The binder covered a patch of strands and loops on an OB-fold putative lipoprotein from Klebsiella. The patch ran from an exposed isoleucine and its small neighbours, across a tyrosine, to loops bearing histidine and glutamine.

Target sequence, possibly one domain of the protein: LFNKAMQTYSVAQFLQPFTLNPAKASSDYLGKWVKVRGVIVDIRRKSGIAGSYYFIVTMRDEQNKTDKRLTFNFGSHNSADVEALSNGSVATIVGQVHQVQDSTIPTLQNPKVVK

Starting design, a 94-residue minibinder: SGLPAKLTPAERKQIRSVVAVMLEFNPKLTAARIVKIVRRIAATGEPPSTEEIGYKGDPARFRARYENAVEHSGIEPPEAKRKLVERVLEELEQ

This is the structural model for those sequences.
């Protein structure tokens, strides 16, 4: 799916364009795949329609260069990846930029944990 | 997961609310497109992105409305869209 040589962003590096100019960052990144490394700080199961479910995984900057956090929406088919994550641990996750906002933090979809 | 062949009344109400929100944010969505999106949501659980529904405005506003529709199931489509929504529900039960 993605080239293993893909550059890895920190959370702070990835979010900086969205802080500086959300409209431009939205235009530049919508639909793009990115690889981000950071510390997992929250893992939540969420109910969806008709009994479906998904997970929201939240990542903070490893060096705390920003207070902003990045979220990943893991579908139920990726539950094994989510079950292997732990709050407080570093993870590297590839995801697709989808819910891009002019003044807010993007959400990444279709994520895969890099092993 | 995925959708059962026959939807319960509660499932129909929830899907009607979700579809109403999708149409609120993009009134030009077709029945075929909505059916595809709903089936994908049911299969993966992941909520739709604004790109998937073709909405170019504020994603936070869409997400808030979408999550409300999933949780509370009380959102009704506008009158002009009732036939479209019923067609979507009929197609989902094929």
């Amino acid at each position: 799916l993605f080239n293993k040589a893909m550059q890895t962003y920190s959370v702070a590096q990835f979010l900086q364009p969205f802080t500086l100019n959300p409209a431009k960052a939205s235009s530049d990144y919508l639909g793009k795949w990115v690889k981000v490394r950071g510390v997992i700080v929250d893992i939540r199961r969420k109910s969806g329609i008709a009994g479906s479910y998904y997970f929201i995984v939240t990542m903070r900057d490893e060096q705390n260069k920003t207070d902003k956090r990045l979220t990943f929406n893991f579908g139920s088919h990726n539950s094994a990846d989510v079950e292997a994550l732990s709050n407080g641990s570093v993870a590297t996750i590839v995801g697709q930029v989808h819910q891009v906002q002019d003044s807010t933090i993007p959400t990444l979809q279709n994520p895969k944990v890099v092993k | 997961s995925g959708l059962p062949a026959k939807l319960t009344p509660a499932e129909r109400k929830q899907i009607r609310s979700v579809v109403a929100v999708m149409l609120e944010f993009n009134p030009k969505l077709t029945a075929a497109r909505i059916v595809k999106i709903v089936r994908r949501i049911a299969a993966t659980g992941e909520p739709p992105s604004t790109e998937e529904i073709g909405y170019k405005g504020d994603p936070a506003r869409f997400r808030a409305r979408y999550e409300n529709a999933v949780e509370h199931s009380g959102i009704e489509p506008p009158e002009a869209k009732r036939k479209l929504v019923e067609r979507v529900l009929e197609e989902l039960e094929q």

The binder's three helices gathered around target Gly48, Ile49 and Ala50, while the end of helix 2 and the following loop lay along target Tyr54, Phe74 to His77, and His98. All structures were computed models, and all outcomes were predicted from them rather than measured. Each mutant was compared with its parent, the best design up to that point.

## Mutant 1: E11Q and E51R

With E11Q and E51R, the binder ranked about level with the starting design. In helix 1, Gln11 rested on target Ala50 as glutamate had, and loop residue 51 stayed against target Leu30 despite its reversed charge. Binder Pro59 lost its contact with target Gln101. Neither negative charge appeared necessary, and the parent was retained.

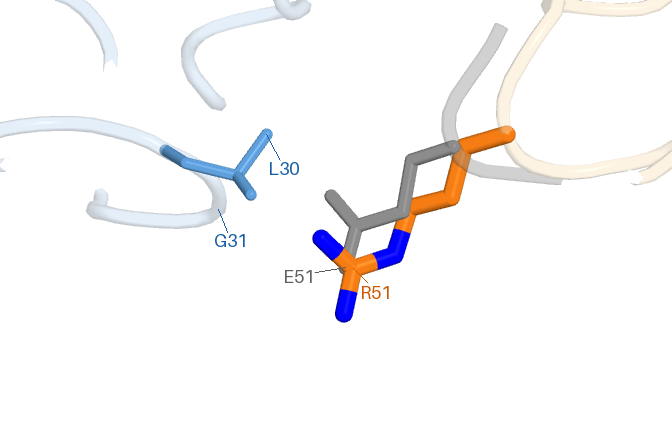
E51R with target Leu30 and Gly31, showing the old side chain in gray, the new one in orange and target residues in blue. The close-ups each come from a single predicted structure, whose polar contacts are dashed; a bond that most other predictions lack is treated as absent in the text.

## Mutant 2: P47L and P59R

P47L and P59R made the modelled interaction far weaker and were discarded. Loop residue Pro47 had rested on target Tyr54, and Pro59 in helix 3 on target Gln99 and Gln101, but the mutant could not be placed reliably. Proline restricts the backbone, so either replacement may have loosened a shape needed for docking.

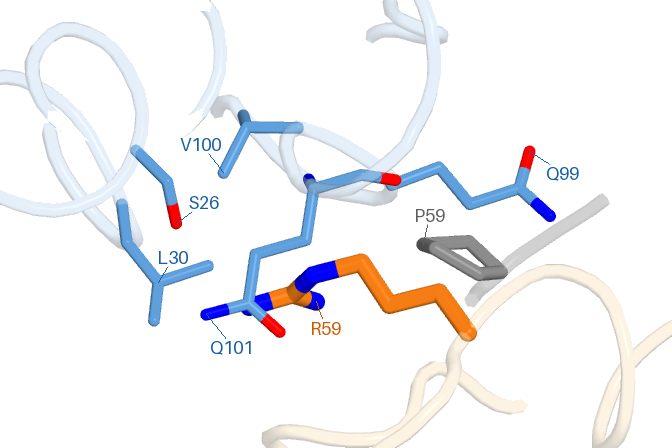
P59R with target Ser26, Leu30, Gln99, Val100 and Gln101.

## Mutant 3: A43E and P59S

A43E and P59S left the ranking essentially unchanged and were not kept. Position 43 in helix 2 only grazed target Ser76 before and after. Ser59 gave up most of the proline's contact with target Gln99 and Gln101, suggesting that neither this packing nor the ring was essential.

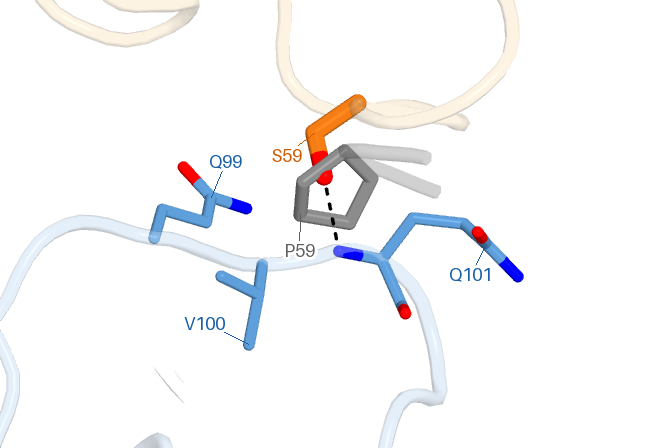
P59S beside target Gln99, Val100 and Gln101.

## Mutant 4: E11D and I15L

The mutant carrying E11D and I15L was expected to be a weaker binder and was dropped. In helix 1, Asp11 still met target Ala50, and Leu15 lay against target Ile49 and Ala50, where isoleucine had only brushed Ile49. However, binder Glu46 lost its packing against target Gly75, as did binder Val70 against target Gly48, perhaps outweighing the local gain.

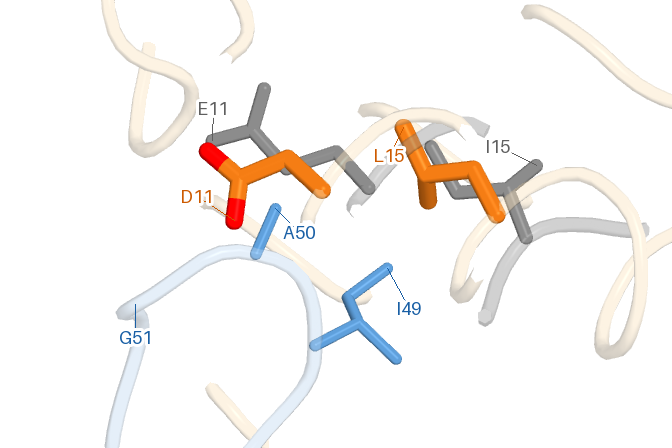
E11D and I15L with target Ile49, Ala50 and Gly51.

## Mutant 5: E11V and D58G

After E11V and D58G, the modelled interaction was about as strong as before, so the parent stood. Val11 kept the contact with target Ala50, whose methyl group seemed to accept polar and nonpolar partners alike. Loop residue 58, already marginal at target Gln101, skimmed both Gln101 and Asp102 as glycine.

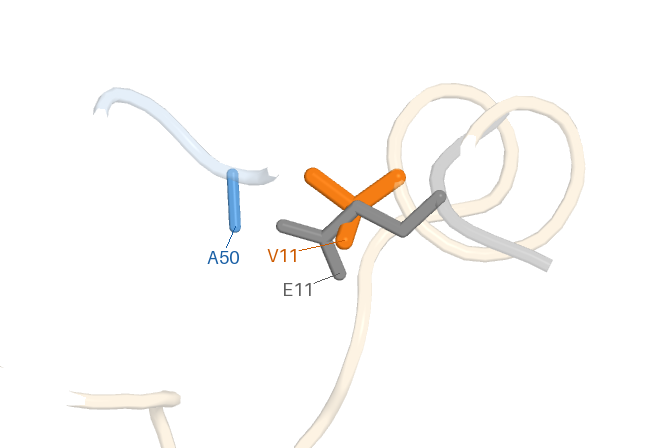
E11V next to target Ala50.

## Mutant 6: E51D and D58S

The loop replacements E51D and D58S made no clear difference to the ranking and were set aside. The shorter Asp51 traded packing against target Leu30 for glancing contact with Leu30 and His98, and Ser58 lost its faint contact with target Gln101. Both original contacts appeared dispensable.

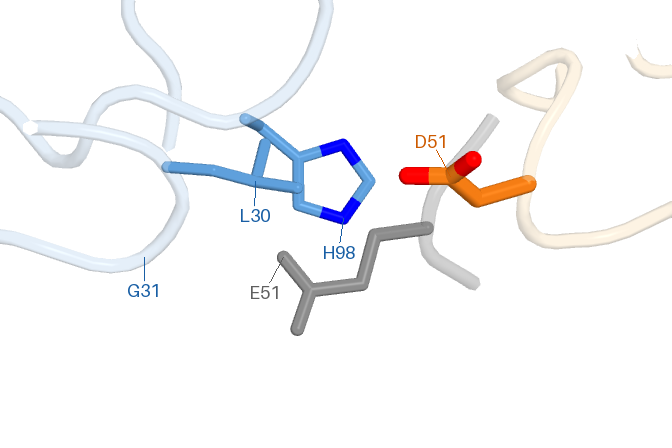
E51D with target Leu30, Gly31 and His98.

## Mutant 7: I41A and R61K

With I41A and R61K, the modelled interaction became stronger, and this mutant became the parent. Ala41 in helix 2 still touched target Ile49, now joined by binder Ala42. Binder Ala43 gained a backbone hydrogen bond to target Ser76, and binder Glu46 settled against target Tyr54. A smaller side chain may have let helix 2 sit closer. Position 61 in helix 3 had no lasting target contact either way, but its contribution was not isolated.

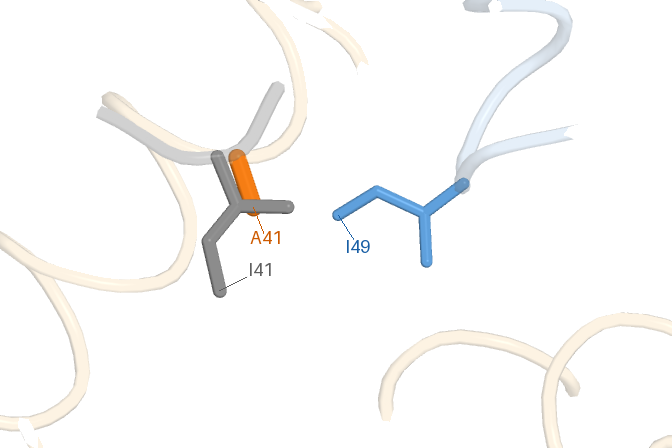
I41A beside target Ile49.

## Mutant 8: V18W and E67Y

The combination of V18W and E67Y ranked far lower and was rejected. Val18 in helix 1 had leaned on target Ile49, and Glu67 in helix 3 had hydrogen-bonded to target Tyr54. No dependable docking arrangement emerged afterwards. Either aromatic ring may have crowded the interface, or the carboxylate may have been missed.

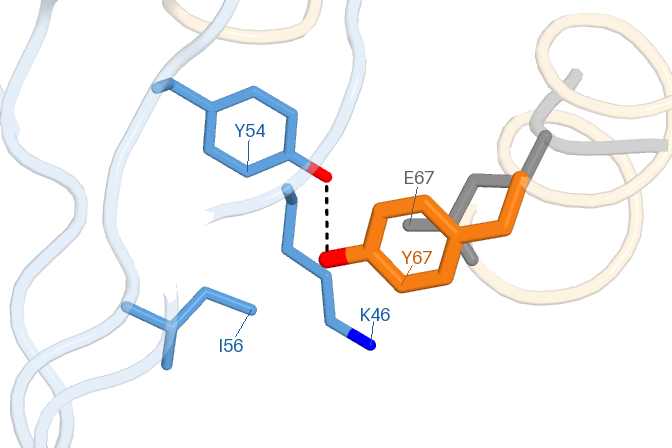
E67Y with target Lys46, Tyr54 and Ile56.

## Mutant 9: E11Q and E51R

Repeated on the new parent, E11Q and E51R again left the ranking about the same and were not adopted. Binder residue 11 remained only loosely against target Ala50, while residue 51 moved its light contact from target His98 to Leu30. Binder Arg63 lost its hydrogen bond to target Tyr54 at no evident cost.

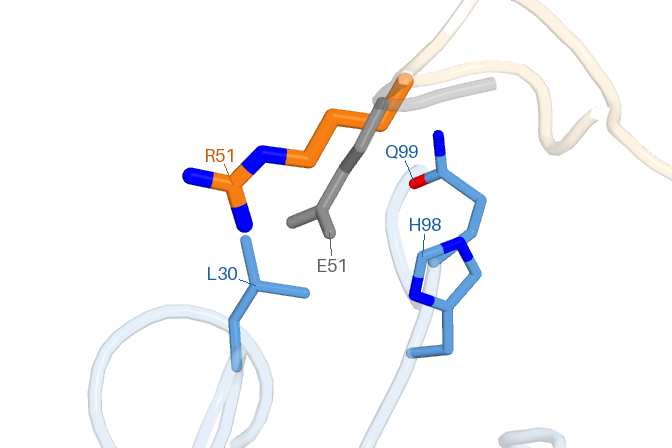
E51R with target Leu30, His98 and Gln99.

## Mutant 10: E51R and N68R

Pairing E51R with N68R gave a design expected to bind about as well as the parent, which stayed. Arg51 again brushed target Leu30 instead of His98, and the bond from binder Arg63 to target Tyr54 again disappeared. Neither side chain at position 68 in helix 3 engaged the target consistently.

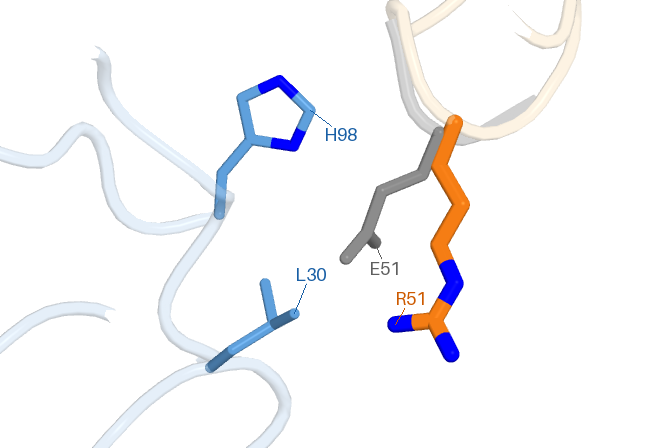
E51R near target Leu30 and His98.

## Mutant 11: Q14I and V70L

Q14I and V70L greatly weakened the modelled interaction and were discarded. Gln14 in helix 1 had lain against target Ile49 and hydrogen-bonded to the backbone of target Ala50. Isoleucine, whose side chain cannot form that bond, kept neither contact. In helix 3, Leu70 reached target Ile49 as well as Gly48. Losing the polar anchor was a plausible cause, although the bulkier leucine could also have contributed.

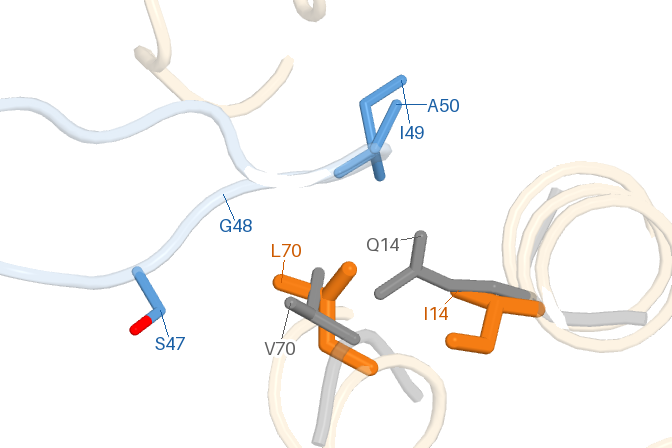
V70L and Q14I with target Ser47, Gly48, Ile49 and Ala50.

## Mutant 12: A41V and A60Y

Introducing A41V and A60Y lowered the ranking, and neither was kept. Val41 still met target Ile49. In helix 3, where alanine had grazed target Gln101, Tyr60 contacted target Ser103 and hydrogen-bonded to the backbone of target Ile105. Yet binder Ala43 lost its bond to target Ser76, and binder Glu46 and Arg63 lost contacts with target Tyr54. Renewed bulk at position 41 may have undone the fit gained in mutant 7.

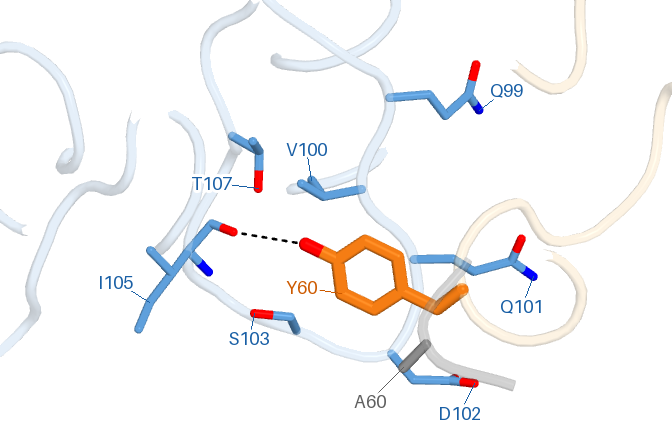
A60Y with target Gln101, Ser103, Ile105 and their neighbours.

## Mutant 13: E46V and E51R

E46V with E51R was expected to give a stronger binder, and both were carried forward. Loop residue 46 stayed on target Tyr54 and exchanged target Gly75 for Asn73, while Arg51 only skimmed target Gly31 and His98. Binder Arg63 lost its bond to Tyr54. Since E51R had appeared in three neutral mutants, valine was the likelier contributor, perhaps because a nonpolar group is easier to bury against a ring than a carboxylate.

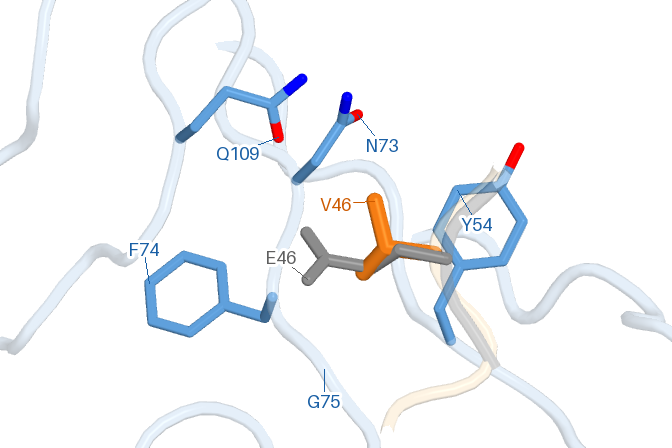
E46V with target Tyr54, Asn73, Phe74, Gly75 and Gln109.

## Mutant 14: S49L and R63M

The mutant with S49L and R63M ranked higher and replaced the parent. Loop residue Leu49 covered target Gln109 in addition to His98, plausibly burying more surface than serine. Position 63 in helix 3 remained at the fringe of target Tyr54. Binder Ile15 and Tyr66 took over from Ala41 and Ala42 against target Ile49, and binder Asp58 approached the like-charged target Asp102. The gain could not be assigned to either replacement alone.

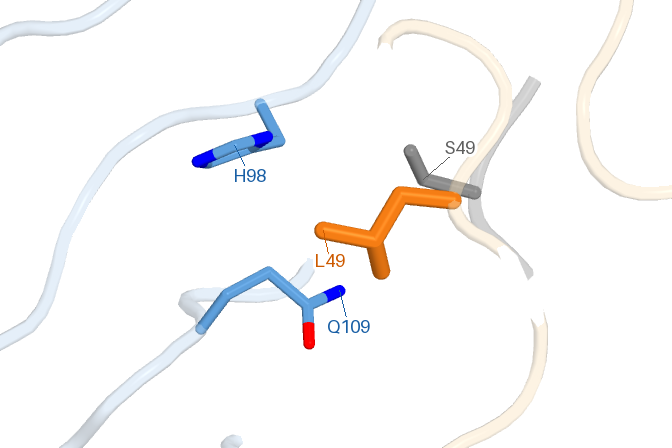
S49L with target His98 and Gln109.

## Mutant 15: Q14Y and Y55M

With Q14Y and Y55M, the design was expected to be a far weaker binder and was dropped. Tyr14 preserved the hydrogen bond to the backbone of target Ala50 and added contact with target Ile49, while loop residue 55 had no stable target contact in either form. Packing on Ile49 reverted from binder Ile15 to Ala41 and Ala42, binder Val70 left target Gly48, and binder Asp58 moved away from target Asp102. These contacts did not readily explain so large a decline.

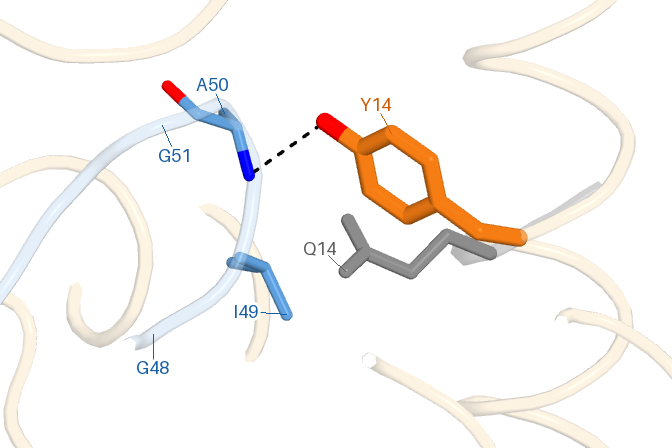
Q14Y with target Gly48, Ile49, Ala50 and Gly51.

## Mutant 16: G45Y and R51H

The loop replacements G45Y and R51H ranked far below the parent and were rejected. Where glycine had fitted lightly, Tyr45 pressed on target Ser52, Gly75 and Ser76, and the binder shifted. Binder Thr44 lost its backbone hydrogen bonds to target Ser76 and its contact with target His77, although binder Gln14 gained a bond to the backbone of target Gly48. His51 only grazed target His98, whereas arginine had covered both Leu30 and His98. The tyrosine probably wedged the loop out of position.

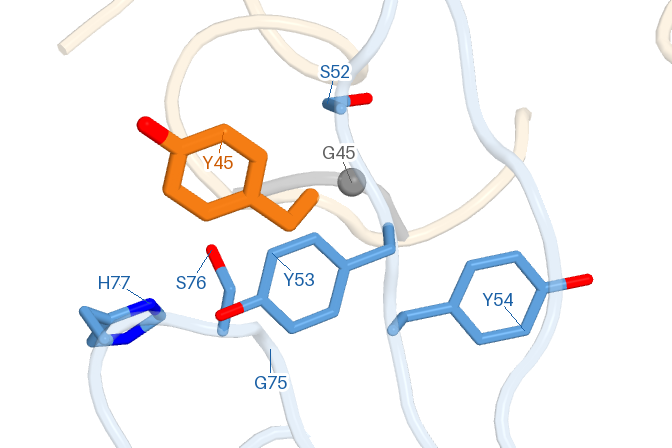
G45Y with target Ser52, Tyr53, Tyr54, Gly75, Ser76 and His77.

## The final design and the target's preferences

Mutant 14 was the best overall and ranked far above the starting design, with a confidently predicted interface. It carried I41A, E46V, S49L, E51R, R61K and R63M.

Final sequence: SGLPAKLTPAERKQIRSVVAVMLEFNPKLTAARIVKIVRRAAATGVPPLTREIGYKGDPAKFMARYENAVEHSGIEPPEAKRKLVERVLEELEQ

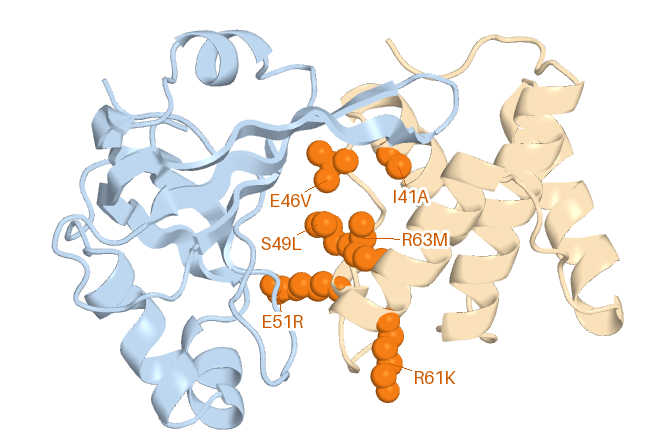
The final complex, with the target pale blue, the binder pale orange and side chains differing from the start as orange spheres.

The predictions favored nonpolar packing around target Gly48 and Ile49, supplied by binder Ile15, Val18, Tyr66 and Val70. Polar anchors accompanied it: binder Gln14 bonded to the backbone of target Ala50, binder Thr44 paired backbones with target Ser76, and binder Glu67 formed a salt bridge with target Lys46. In the binder loop, they favored compact nonpolar residues at 46 and 47 against target Tyr54, and leucine at 49 against target His98 and Gln109. Small residues appeared preferable at binder positions 41 and 45, whereas 11, 51 and 58 tolerated several kinds of side chain.

Replacements always came in pairs, so individual effects remained inferences. With that caution, the predictions argued against aromatic bulk at binder positions 18, 45 and 67, and against giving up Gln14 or Pro47. They favored preserving the backbone hydrogen bonds around target Ser76 over adding side-chain contacts at their expense.